The starting design was a 72-residue helical minibinder modelled against a tetratricopeptide repeat protein from Nitrososphaerota. All structures and binding outcomes here were computed, not measured.

Target sequence: MTILVGLFSRTPRELQIKDNIQKFKELKKLVKEKKYTAALKLGTEYLEKNPNHHDVLFIVGGIHYMKNNHETAISYFDRSLEIGSHDLDVLFLKAYSHQKLGENKRVIQCCDKIREIDPKNKAVSELLEQLNS

Starting design: MTEELVYFMLLYRLFRKANSGKYDGYYDMDDDDEDELVRSFRFLKENYPNSSQVRAYLEYALKNEDFEELLQ

Co-folded model of the target and the binder:
């Protein structure tokens, strides 16, 4: 059921948006400075209050991927995909995480979903070729 | 996949959200952010010329008119 507060919340929603914008600025700055431990802390705290935020789930998962925490990365990507199942960036990082874990069947499943969205995606072709090598 | 490609993907995602017009200021990118995105793109192009994976993602990113314009 749509929350009626959203229909009438000109001021409280605008304040929430401003708070979220400031937190994104901080998170983005930490990522640019490659301060990934601090970025994980900020992103994880953000997700405690905003558990279904697609982009913070993606960022936190992406940082875990870069730190080679591939199982953890996949758990964040799965949460993001539960909310928005057609997210190509999330599907790609999930596929690459499974590749790093040697889980070829899972890589193929992700690639099939990506091809449903973008049938001519060349990155999918490259990833599938790597599985056959 | 390289850490540098993942870093670019993170920045490019934020760039797409900022330029979509759907999130009014939520994903603002200033000139420094855009410069970092451009540097990340050029780093990948210069350092991974033979990676089909990198090439494929950069080609995907270049289909975005706002990003293509930013590179000019």
């Amino acid at each position: 059921m749509t929350i009626l507060v959203g229909l009438f919340s000109r001021t409280p929603r605008e304040l929430q948006i401003k708070d979220n914008i400031q937190k994104f600025k901080e998170l983005k700055k930490l990522v640019k400075e490659k301060k990934y431990t601090a970025a994980l802390k900020l992103g994880t705290e953000y997700l405690e209050k905003n558990p279904n935020h697609h982009d913070v789930l993606f960022i936190v998962g992406g940082i875990h991927y870069m730190k080679n925490n591939h199982e953890t990365a996949i758990s964040y990507f799965d949460r993001s995909l539960e909310i928005g199942s057609h997210d190509l960036d999330v599907l790609f990082l999930k596929a690459y995480s499974h590749q790093k874990l040697g889980e070829n069947k899972r890589v193929i499943q992700c690639c099939d979903k990506i091809r449903e969205i973008d049938p001519k995606n060349k990155a999918v072709s490259e990833l599938l070729e790597q599985l056959n090598s | 996949m390289t850490e540098e490609l993942v870093y670019f993907m993170l920045l490019y995602r934020l760039f797409r959200k900022a330029n979509s017009g759907k999130y009014d200021g939520y994903y603002d990118m200033d000139d420094d952010d855009e410069d970092e995105l451009v540097r990340s793109f050029r780093f990948l192009k210069e350092n991974y010329p033979n990676s089909s994976q990198v090439r494929a993602y950069l080609e995907y990113a270049l289909k975005n008119e706002d990003f293509e314009e930013l590179l000019q």

The binder's first helix laid Val6, Met9 and Leu10 on a largely hydrophobic target surface, while its Arg13, Arg16 and Lys17 paired with target aspartates. The following loop rested two tyrosines on target Phe24, the second helix faced target Lys28 and Lys32, and the third reached target Lys122, Ala123 and Glu126.

The first step changed Ala56 to Gly in the third helix, removing a methyl group that lay against target Lys122 and Ala123. The predicted outcome for binding was no real change, and the start remained the working design. Glycine only grazed those residues, suggesting that the methyl contributed little.

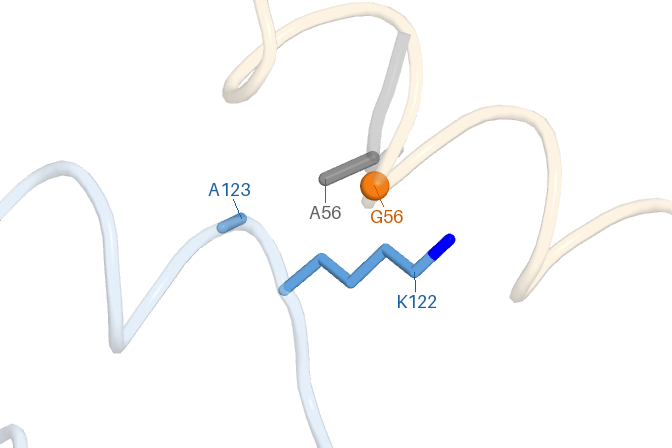
Ala56 to Gly beside target Lys122 and Ala123, with the old side chain gray, the new one orange and target residues blue. Dashes in these pictures mark polar contacts in a single prediction; the text goes by what most predictions agree on, which may be fewer bonds.

The next step combined Met1 to Trp with Glu3 to Leu. The methionine had touched target Tyr65, Leu93 and Tyr96, and the glutamate target Met66. In predicted binding, the advantage went to the working design. Leu3 still met target Met66, but Trp1 found no stable partner. Lost packing at the terminus may have been responsible, although the edits were not separated.

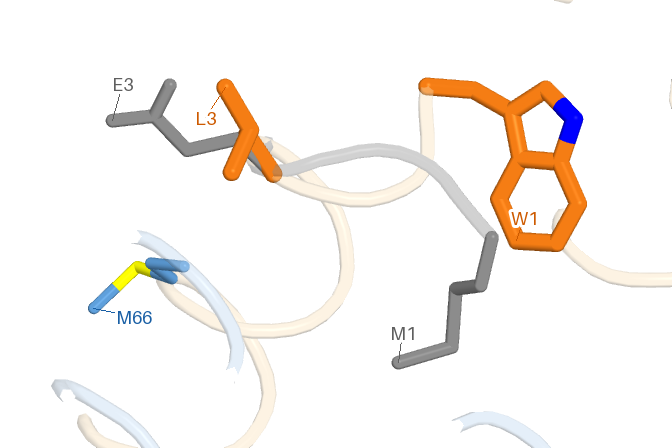
Met1 to Trp and Glu3 to Leu near target Met66, with the old binder laid onto the new pose.

Asp28 to Trp, in the loop, came with Asp33 to Glu, in the second helix. Asp28 had made a backbone hydrogen bond to target Lys28, and Asp33 salt bridges to target Lys28 and Lys32. With both edits introduced, the binder was predicted to be neither tighter nor weaker. The backbone bond, which needs no particular side chain, survived, and Glu33 kept the bridge to target Lys28.

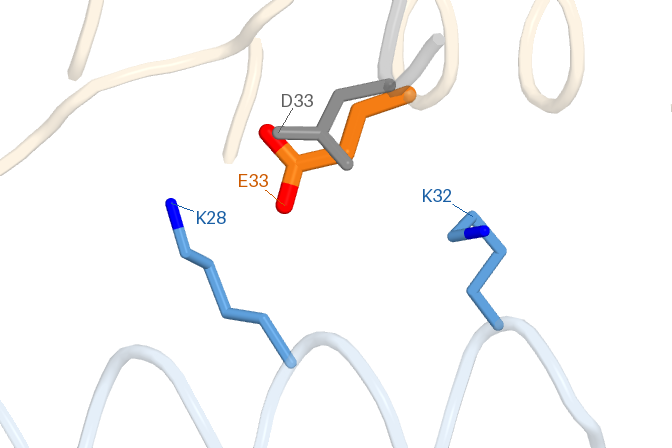
Asp33 to Glu with target Lys28 and Lys32.

Glu36 to Asp shortened a second-helix side chain that leaned on target Lys32. Computed binding stayed about the same. Asp36 formed a salt bridge with that lysine, but such pairs compete with water and may add little.

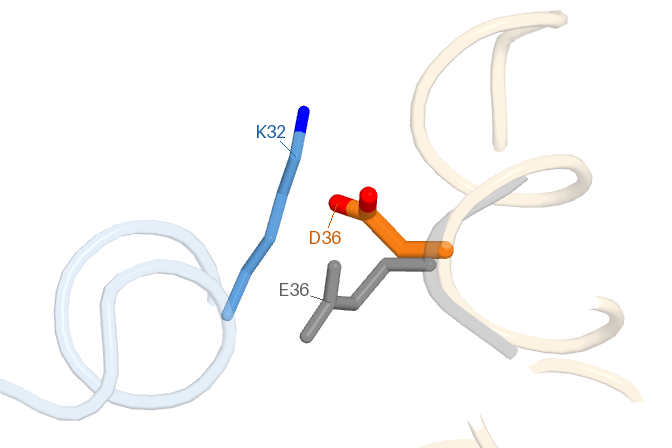
Glu36 to Asp beside target Lys32.

Gly25 to Tyr placed a ring at a loop position that had only brushed target Ile21. The predicted comparison with the working design was a tie. Tyr25 settled against the isoleucine, so extra packing here appeared to matter little.

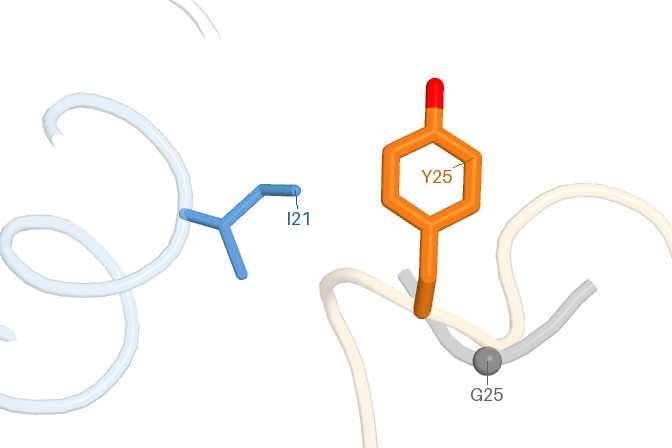
Gly25 to Tyr beside target Ile21.

Lys17 to Tyr replaced a first-helix residue salt-bridged to target Asp55. The modelled binder became neither stronger nor weaker. Tyr17 lay against target Phe24 and Asp55, perhaps trading the charge pair for packing of similar worth.

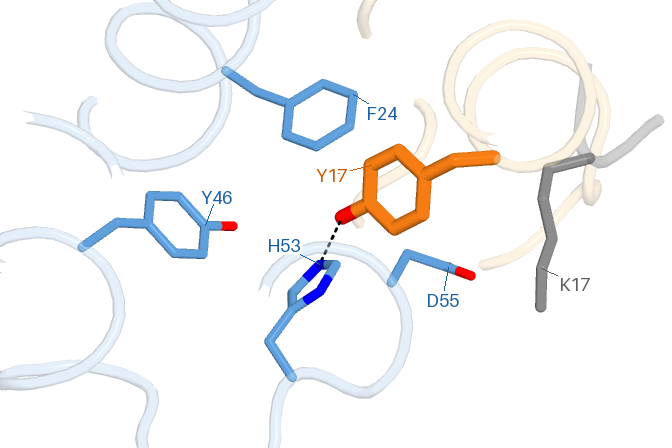
Lys17 to Tyr among target Phe24, Tyr46, His53 and Asp55.

Gly21 to Pro was paired with Ser52 to Leu. The loop glycine had no lasting target contact, whereas the third-helix serine hydrogen-bonded to target Glu126. The result was essentially unchanged predicted binding. Pro21 stayed off the target and Leu52 rested on target Glu126, while binder Ala56 lost touch with target Lys122 and Ala123. Gains and losses may have cancelled.

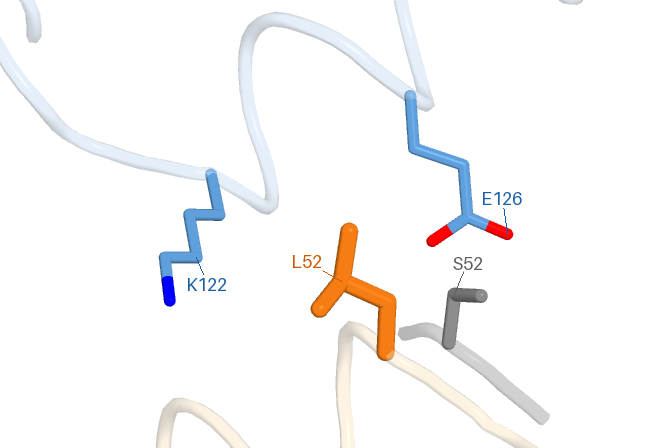
Ser52 to Leu near target Lys122 and Glu126.

Glu59 to Asp shortened the third-helix acid that paired with target Lys122. Neither design held a predicted advantage. Asp59 made no consistent target contact, which suggested that the salt bridge was dispensable in this design.

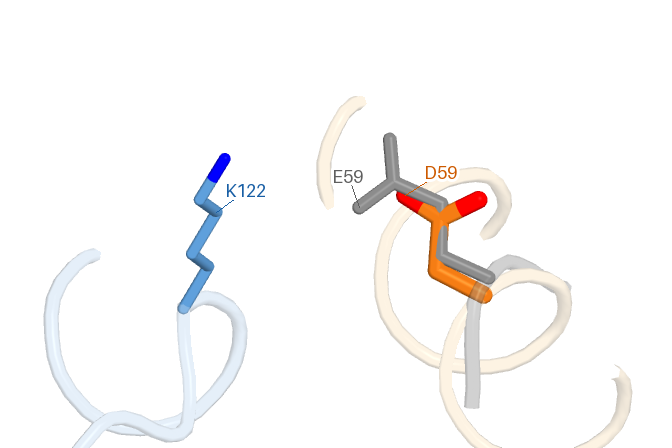
Glu59 to Asp near target Lys122.

Leu10 to Tyr and Arg16 to Glu altered the first helix, where the leucine touched target Phe58 and Ile59 and the arginine paired with target Asp89. Once both were introduced, the binder was predicted to be weaker. Tyr10 contacted target Lys28, Val31 and Ile59 but not Phe58, and Glu16 lost the salt bridge. A hydroxyl in a hydrophobic site, an acid near target aspartates, or both could explain the decline.

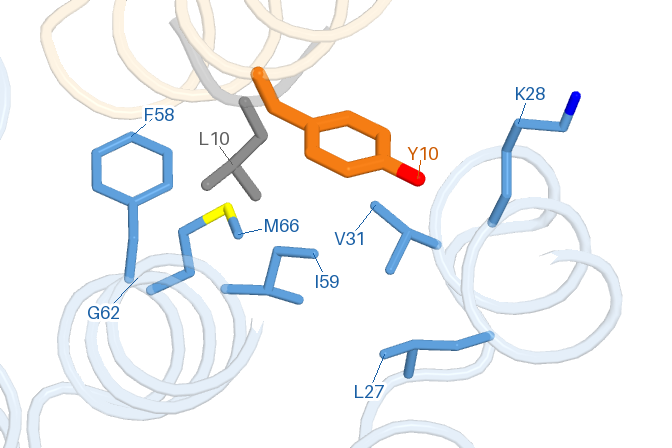
Leu10 to Tyr amid target Lys28, Val31, Phe58 and Ile59.

Glu3 to Asp was then combined with Ala56 to Gly, trimming side chains that touched target Met66 and target Lys122 and Ala123, respectively. The calculations showed no appreciable change in binding. Asp3 retained its partner and Gly56 only skimmed target Ala123, consistent with tolerance at both positions.

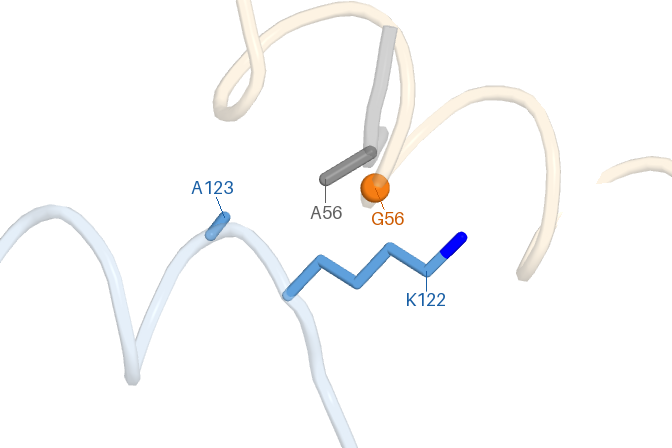
Ala56 to Gly with target Lys122 and Ala123.

Val6 to Ala accompanied Gln53 to Val. Val6 had nestled among target Gly62, Tyr65, Met66 and Leu93, and Gln53 against target Tyr96. The variant drew level in predicted binding, leaving the start as the working design. Ala6 kept only target Tyr65 and Leu93, while Val53 touched target Tyr96 and Glu126, possibly offsetting the loss.

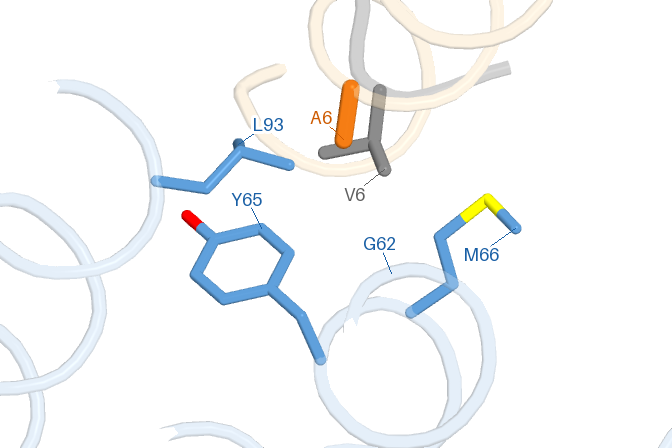
Val6 to Ala among target Gly62, Tyr65, Met66 and Leu93.

Ser52 to Leu was next made alone, replacing the hydroxyl that bonded to target Glu126. The binder became tighter in the prediction, and this variant became the working design. Leu52 packed against target Ala123 as well as Glu126, and contacts near the binder's N-terminus rearranged. Added nonpolar contact probably helped; in the earlier tie, with Pro21 present, the leucine had not engaged target Ala123.

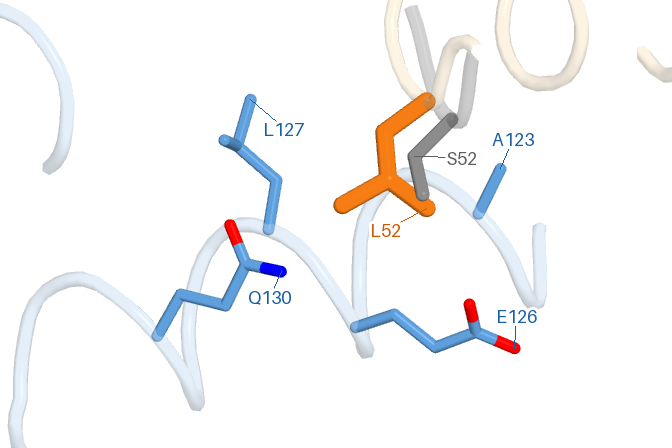
Ser52 to Leu near target Ala123, Glu126, Leu127 and Gln130, with the old binder laid onto the new pose.

On this background, Tyr26 to Gln removed a loop ring that lay on target Ile21 and Phe24. The outcome was a decline in predicted binding. Gln26 still touched target Phe24 and hydrogen-bonded to target Tyr46 and His53, but these polar bonds apparently could not replace aromatic packing.

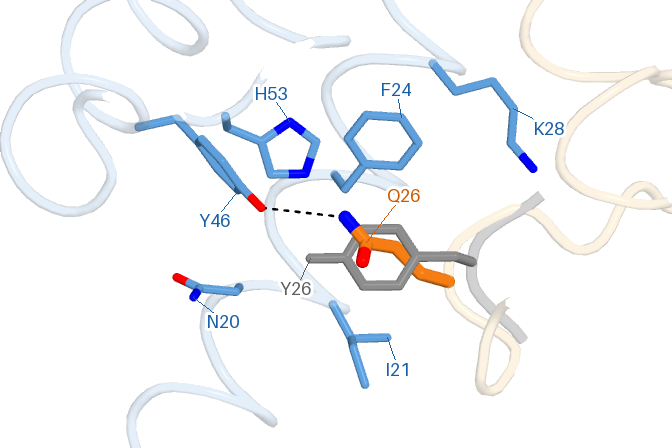
Tyr26 to Gln among target Ile21, Phe24, Tyr46 and His53.

Glu59 to Arg reversed the charge of a residue that now rested on target Asn121 and Lys122 and hydrogen-bonded to the backbone of target Lys122 and Ala123. The predicted advantage lay with the working design. Arg59 held no stable contact, and binder Leu52 lost target Ala123. Since Asp59 had earlier lost contact without penalty, the cost may reflect positive charge near target Lys122, or a greater role for Glu59 once Leu52 was present.

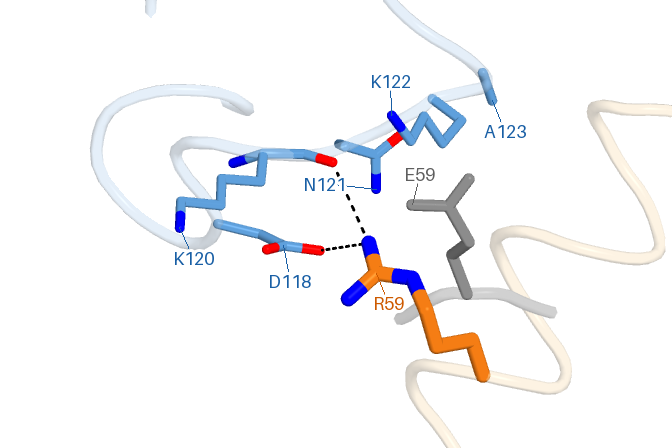
Glu59 to Arg near target Asn121, Lys122 and Ala123.

Leu10 to Phe was made together with Leu14 to Glu. In the working design, Leu10 touched target Val31, Phe58 and Ile59, and Leu14 target Lys28. With these edits the binder was predicted to bind more tightly, and both were carried forward. Phe10 kept the leucine's partners and added target Gly62, Ile63 and Met66, while Glu14 formed a salt bridge with target Lys28. Fuller hydrophobic packing and charge pairing were both plausible causes, and neither was isolated.

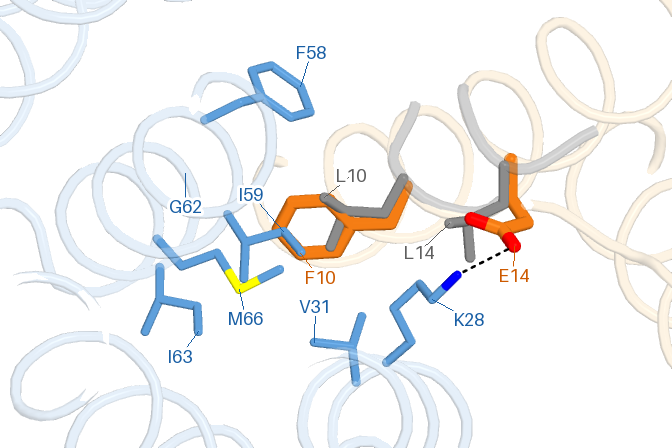
Leu10 to Phe and Leu14 to Glu with target Lys28, Val31, Phe58, Ile59, Gly62, Ile63 and Met66.

Glu69 to Lys reversed a fourth-helix charge that had no persistent contact with the target. Predicted binding was about the same, and the edit was not kept. Lys69 also lay outside the interface, which likely explained the indifference.

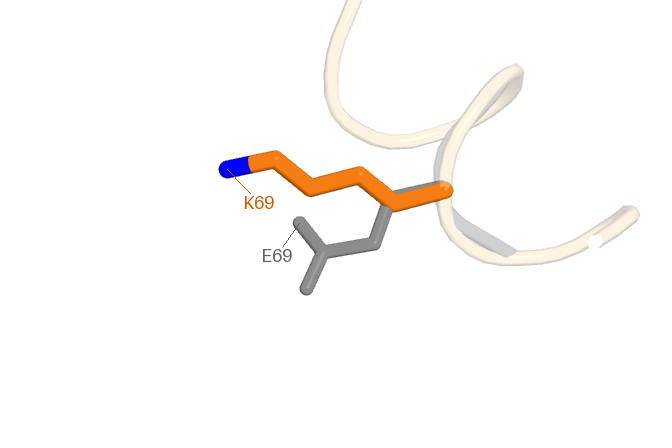
Glu69 to Lys, with no target residue close enough to be drawn.

The best design overall carried Leu10 to Phe, Leu14 to Glu and Ser52 to Leu. Its predicted binding was far better than that of the start, and its interface was modelled with confidence.

Final design: MTEELVYFMFLYREFRKANSGKYDGYYDMDDDDEDELVRSFRFLKENYPNSLQVRAYLEYALKNEDFEELLQ

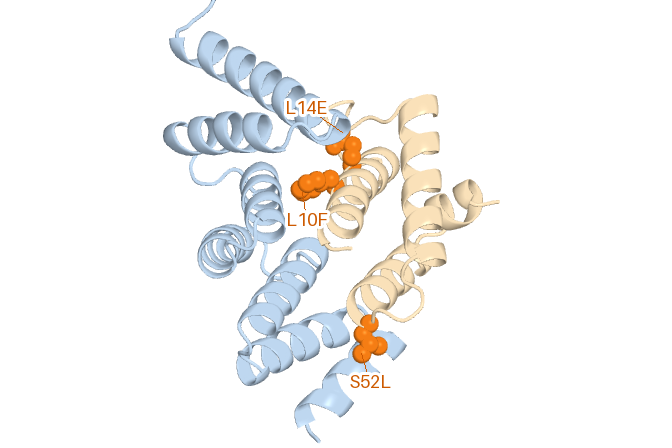
The final complex, with the target pale blue, the binder pale orange and the side chains that differ from the start as orange spheres.

For this target, the predictions favored a hydrophobic first-helix face, with binder Phe10 filling the surface around target Phe58, Ile59 and Met66, together with an acid at binder position 14 facing target Lys28. They also favored an aromatic ring at binder position 26 against target Phe24, leucine at 52 against target Ala123, Glu126 and Leu127, and an acid at 59 near target Lys122. Binder Arg13, Arg16 and Lys17 matched the acidic patch of target Asp55, Asp87 and Asp89, although Arg13 was never varied and position 17 tolerated tyrosine. The predictions disfavored binder Gln26 and Arg59, as well as the combinations of Trp1 with Leu3 and Tyr10 with Glu16, while extra contacts at binder positions 25 and 36 brought no evident gain.